Substitutions in a minibinder against a PIN domain nuclease

The target is a PIN domain nuclease from Spirochaetota, possibly one domain of a larger protein. Its site is mostly helical, with nonpolar side chains among charged ones.

Target: MNYYPKKLNSLYRWIRNRFMSDKYFIDTNVWLYGFMKDDERHKTASLLIAGDNVVLSTQVLNEISFNLIKKAGYEEIDISKLIKNIYRKFDVLKPNEETILSASLIRRKYNIQFWDSIKIAIALHNKCRVLFTDKFNNGFLIEDKIKLINPFEG

Starting binder, 75 residues: DDDELPAFQRAKRLLNDAVSSSSSSSVSVEELLNVALYAYLFIDDSPSSIRRLVREVGVNVDEDDVEDVARIFRR

Co-folded model of the target and the binder:
Amino acid sequence: MNYYPKKLNSLYRWIRNRFMSDKYFIDTNVWLYGFMKDDERHKTASLLIAGDNVVLSTQVLNEISFNLIKKAGYEEIDISKLIKNIYRKFDVLKPNEETILSASLIRRKYNIQFWDSIKIAIALHNKCRVLFTDKFNNGFLIEDKIKLINPFEG
Amino acid sequence: DDDELPAFQRAKRLLNDAVSSSSSSSVSVEELLNVALYAYLFIDDSPSSIRRLVREVGVNVDEDDVEDVARIFRR
């Protein structure tokens, strides 16, 4: 079986066992908790980001970049390095016509905020079964296909 | 890459800050996780980077924790 870290084992095992074979999309706020060492959510966010099948979008990457510059004082040389490493280590997706049209239908059906609908549509159209976010009720299911999970509840 | 040194130095500062703010004689696995995530996102070879950082700073740390963290960020 697989290696498990001793002091992080229960959380790491939970993440690996639940999501090992499926792609999962990580929303902006969850990424940002990975930069907030004193936040109680930092450990969970860090272990999710370390996963094997992590997906984000260009929108999420831009939102991460913006927040790091404005709130944490990162310089553009730092941001450029982050971008290069994220593209190398993660699946960074961008919208197309199909995803933009799908986002419009999602907004009408579920009354979801404009930019959130685009993230959800991208994740849905790239076979993510889970989108990790703290912006929705935990377990909210969209189109019987993608579950919006708050990893900090329960 | 030719800009890796600034990121490595920042990771080193993060680890030194953890040492300075610790009320115990050792750095916790949570503090190592924070430094390792930074290395993972900003340094190309993060598994070797966390090991090098711990060695260069000379922190009091459980070596099993260092290996656990390095293996979590194995890409």

All structures here are computed models, and all binding outcomes are predictions rather than measurements. Each variant modifies the parent, the best design so far. Residues belong to the binder unless marked as the target's.

Problem: R10, in helix 1, forms a salt bridge with target D78, while E4 grazes target K81. Is E4Q/R10L worth making?

Solution: Probably not; binding is predicted to fall sharply. Q4 still grazes target K81, but L10 finds no lasting partner. Losing the positive charge near target D78 may contribute.

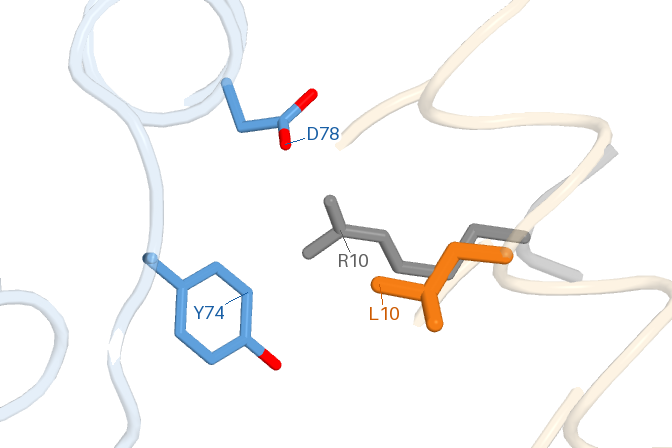
R10L near target Y74 and D78, with the old side chain gray, the new orange and target residues blue. Here and below, any dashes link polar atoms that lie close in one sampled model; the text goes by what most predictions agree on, which may be fewer bonds.

Problem: R10 pairs with target D78, and loop residue D62 with target K7. Is R10F/D62N at least as good as the parent?

Solution: No, its predicted binding falls far short. Both salt bridges disappear, as does that between D64 and target K6. Either charge removal could be responsible.

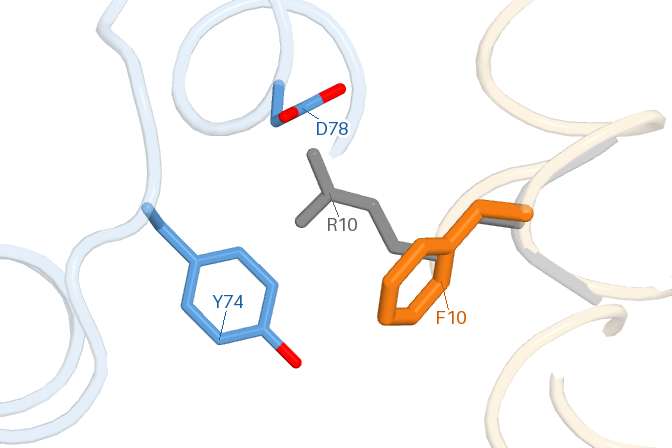
R10F beside target Y74 and D78.

Problem: P6, in helix 1, has no steady contact. Y40, in helix 2, lies against target K89 and F90. Gain, loss or no change from P6H/Y40F?

Solution: A predicted gain, making this variant the parent. H6 touches target I77 and hydrogen-bonds to target D78, while F40 preserves the tyrosine's contacts. The new anchor may help, although neither substitution is tested alone.

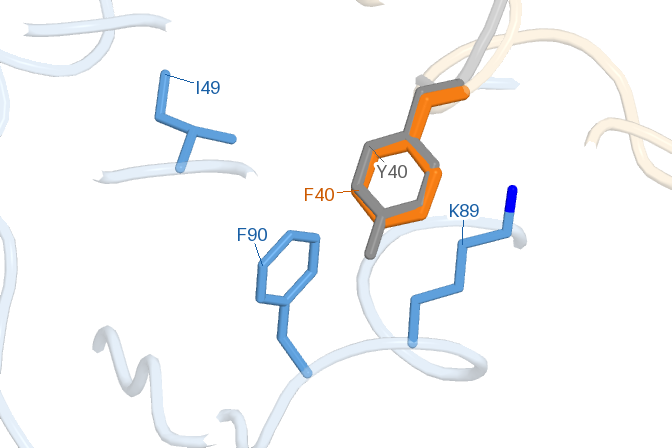
Y40F with target I49, K89 and F90.

Problem: L33, in helix 2, touches target K43 and S46. I72, in helix 4, touches target P5, Y12 and L47. Which way does affinity move with L33F/I72L?

Solution: Steeply downward, in the prediction. F33 meets target L8, S46 and L47, while L72 keeps only target Y12. Both remain nonpolar, so shape probably matters.

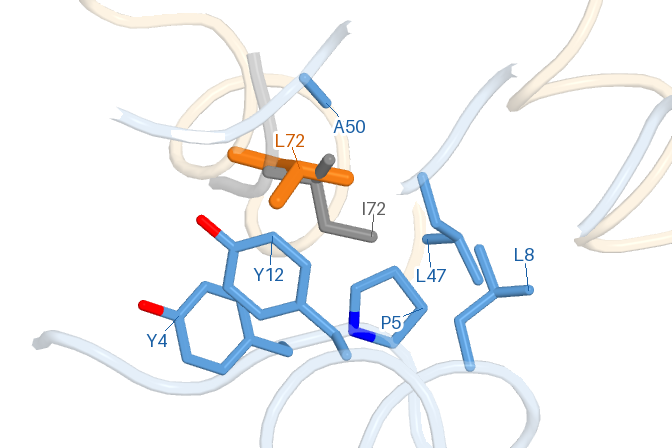
I72L among target P5, Y12 and L47.

Problem: D3, in helix 1, touches target I77 and K81. In helix 2, L37 meets target G34, S46 and I49, and F42 meets target F35, Y74, D78 and L82. Loop residue I43 makes a backbone hydrogen bond to target K89. Is D3E/L37F/F42M/I43F tolerated without loss of affinity?

Solution: Yes, and predicted affinity even improves, so this becomes the parent. E3 adds a hydrogen bond to target S80 and a salt bridge to target K84. F37 reaches target F35, which M42 gives up, and M42 and F43 touch target K81. Longer reach and fuller packing plausibly share the credit.

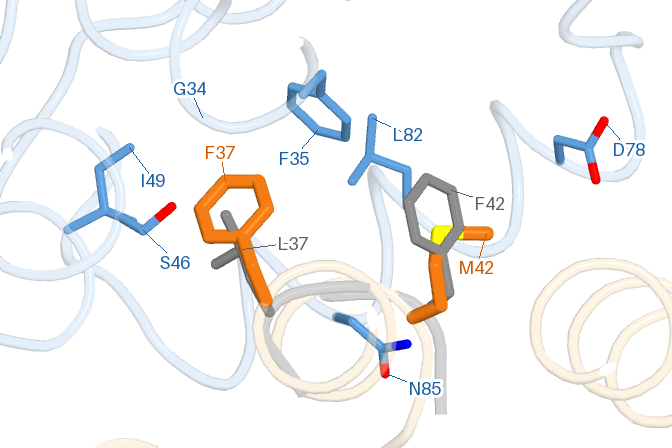
F42M and L37F with target G34, F35, I49, D78 and L82.

Problem: In helix 2, E30 pairs with target K43 and Y38 rests on target Y74. Is E30M/Y38F worthwhile?

Solution: Probably not; a large drop in binding is predicted. M30 trades the salt bridge for contact with target H42, F38 only skims target Y74, and E3 loses contacts. Either polar group may have helped seat the binder.

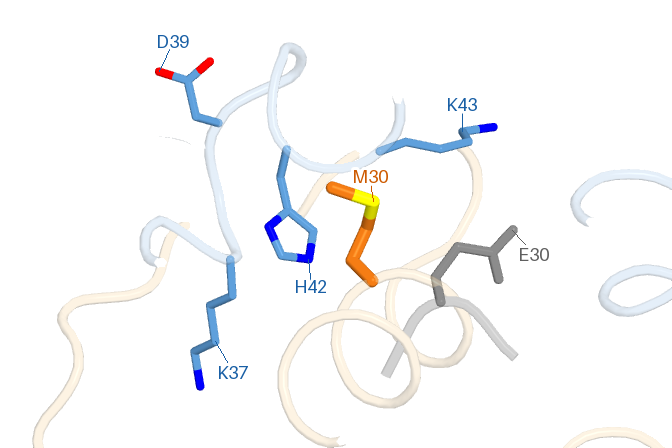
E30M near target H42 and K43.

Problem: A39, in helix 2, brushes target K89, and I72 contacts target Y12 and L47. Does A39D/I72L at least match the parent?

Solution: No, predicted binding is far weaker. D39 has no stable partner, L72 retains its neighbors, and F40 loses target I49 and A50. Aspartate, a poor helix former, may unsettle helix 2, though I72L could also contribute.

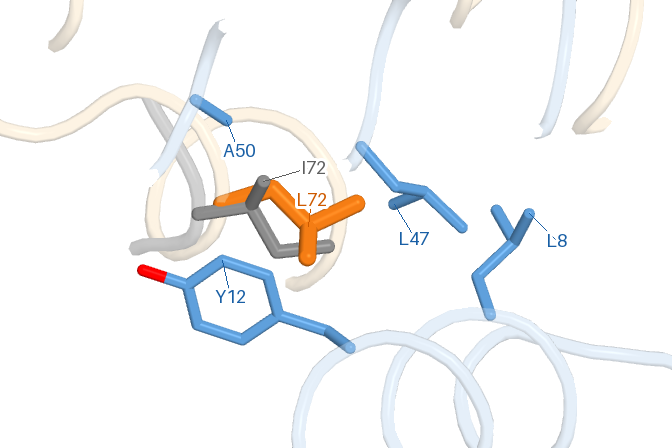
I72L with target L8, Y12, L47 and A50.

Problem: R10 engages target G73, Y74 and D78. F37 and F40 share target I49, and I72 meets target Y12 and L47. Gain, loss or no change from R10H/F37D/F40Y/I72L?

Solution: A large predicted loss. The model cannot place this variant reliably, so contacts offer no explanation. Putting aspartate against a nonpolar patch is one likely cost.

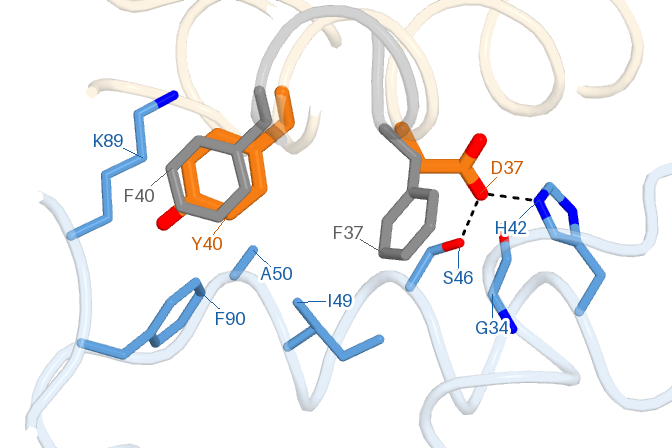
F40Y and F37D near target G34, I49, K89 and F90.

Problem: E4 pairs with target K81, and L41, in helix 2, nestles against target F35, L82 and F90. D65, in helix 4, lacks steady contacts, while loop residue F73 covers target S46 and A50. Where does affinity go with E4D/L41F/D65S/F73G?

Solution: It is predicted to drop sharply, and no dependable binding arrangement emerges. F41 might crowd its pocket, while glycine removes an entire packing side chain.

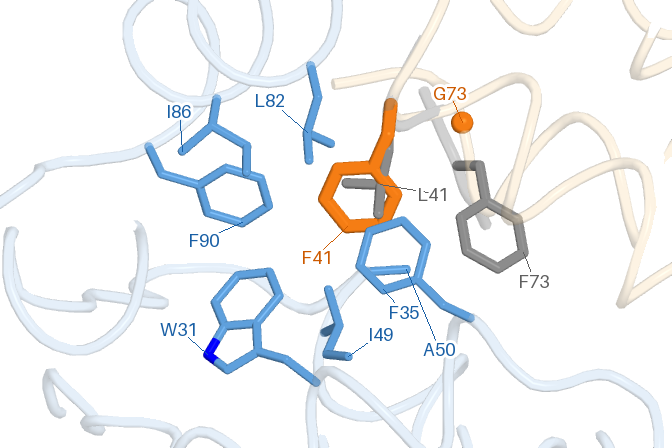
L41F and F73G with target F35, A50, L82 and F90.

Problem: R10 engages target G73, Y74 and D78, and F40 spans target I49, A50, K89 and F90. Is R10F/F40L tolerated?

Solution: No, predicted affinity falls. F10 holds no steady contact, and L40 no longer packs against target A50 or K89, although its backbone hydrogen bond survives. Lost charge and reduced coverage may both matter.

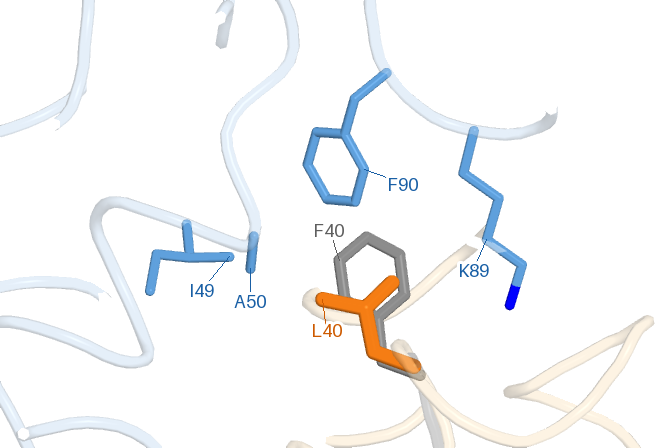
F40L among target I49, A50, K89 and F90.

Problem: A7, in helix 1, touches target K81, and F37 covers target G34, F35, S46 and I49. Loop residue D44 pairs with target R88, and binder S46, in helix 3, skims target K89. Is A7S/F37E/D44F/S46F worth trying?

Solution: Probably not; much weaker binding is expected. The binder's placement is uncertain, but burying a charge at position 37 and removing one at 44 are plausible penalties.

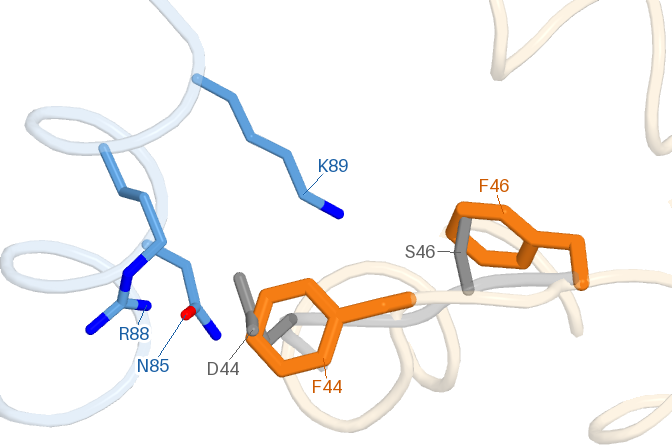
D44F and S46F, overlaid on the parent's pose, near target N85, R88 and K89.

Problem: D2, in helix 1, grazes target I77, and R10 engages target G73, Y74 and D78. Does D2E/R10K meet the parent's standard?

Solution: Yes, predicted binding is about equal, and the parent is retained. E2 rests on target I77, while K10 only brushes target Y74 and D78. A nearby positive charge may suffice, or E2 may offset a loss.

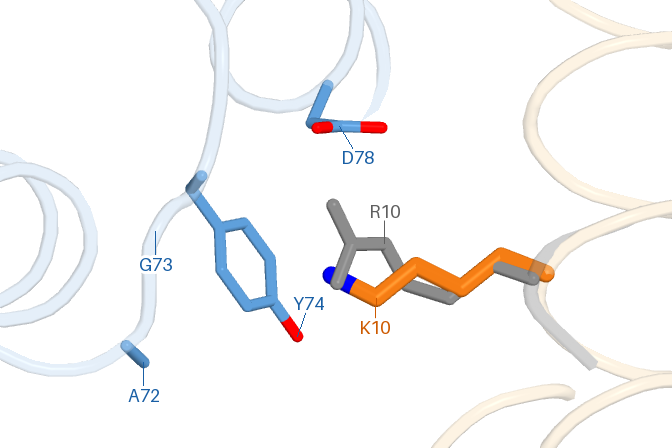
R10K beside target G73, Y74 and D78.

Problem: L33 touches target K43 and S46, A39 grazes target K89, F43 rests on target K81, and I72 meets target Y12 and L47. Gain, loss or no change from L33A/A39P/F43H/I72Y?

Solution: A heavy loss is predicted, with no trustworthy complex to inspect. Proline may distort helix 2, and the size changes at 33 and 72 may spoil the fit.

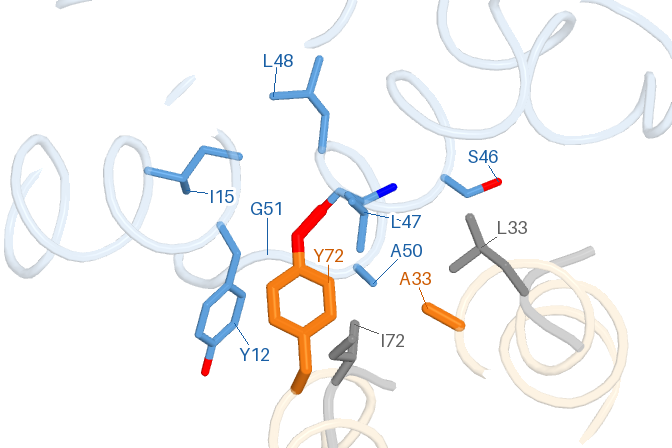
I72Y and L33A near target Y12, S46 and L47.

Problem: N34, in helix 2, contacts target K37 and H42. F37 and F73 share target S46, while binder S46 skims target K89. Which direction does affinity take with N34D/F37R/S46E/F73A?

Solution: Far downward, as computed. The new contacts are unresolved, but replacing aromatic rings with arginine and alanine probably sacrifices nonpolar packing.

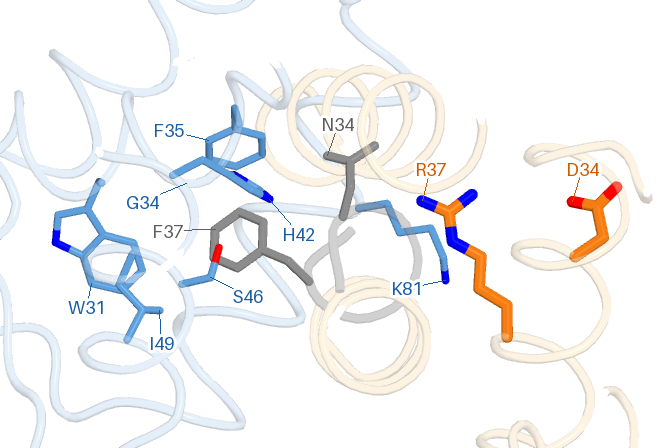
F37R and N34D, overlaid on the parent's pose, near target F35, H42 and I49.

Problem: D2 brushes target I77. The terminal R75 touches target F90 and hydrogen-bonds to the backbone of target G51 and K89. Does D2N/R75Q preserve affinity?

Solution: No, modelled affinity declines. N2 settles against target I77, but Q75 keeps only the bond to target G51. Glutamine may lack the reach that arginine supplies.

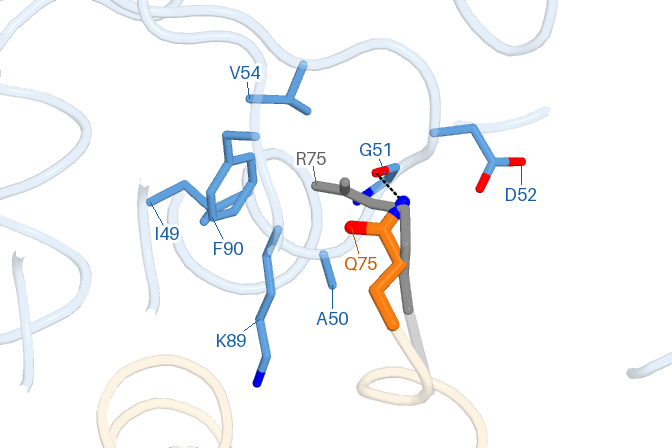
R75Q with target G51, K89 and F90.

Problem: E3 pairs with target K84, Y38 touches target Y74, L41 meets target F35, L82 and F90, and F43 rests on target K81. Is E3K/Y38V/L41H/F43Y worth making?

Solution: Probably not; binding is predicted to fall greatly, and the bound geometry is unclear. K3 may repel the target's lysines, and polar H41 may suit its greasy pocket poorly.

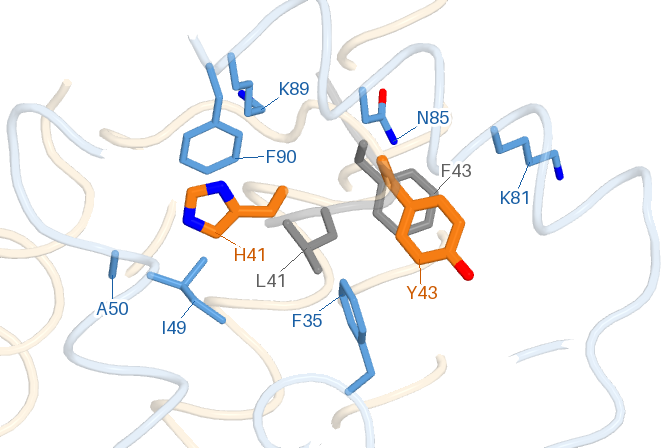
L41H and F43Y near target F35, K81 and F90.

The best design overall carries D3E/P6H/L37F/Y40F/F42M/I43F and is predicted to bind far better than the start.

Final binder: DDEELHAFQRAKRLLNDAVSSSSSSSVSVEELLNVAFYAFLMFDDSPSSIRRLVREVGVNVDEDDVEDVARIFRR

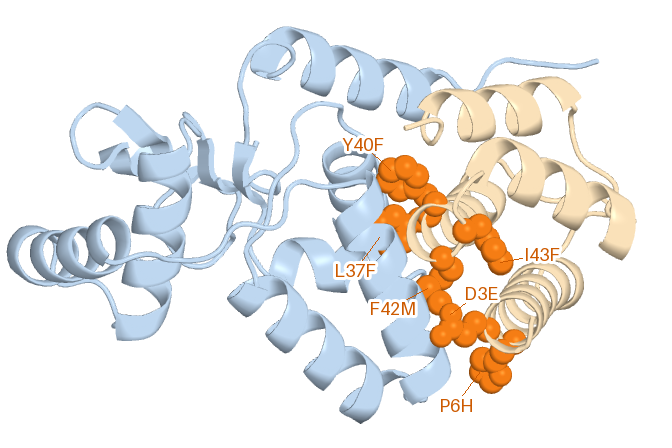
The final complex, with the target pale blue, the binder pale orange and side chains changed from the start as orange spheres.

The predictions favor a nonpolar face on helix 2, with phenylalanine at 37 and 40, leucine at 41 and methionine at 42, covering target F35, I49, A50, L82 and F90. L33, F43, I72 and F73 extend the packing. Around it they favor complementary polar groups: E3, E30 and D44 facing target K84, K43 and R88 respectively, H6 and a positive residue at 10 near target D78, and R75 reaching the target backbone.

They disfavor variants that put charge at 37, replace L41, place proline or aspartate at 39, reshape I72, or remove the surrounding charge pairs. Because every variant combines substitutions, these preferences for individual positions remain inferences.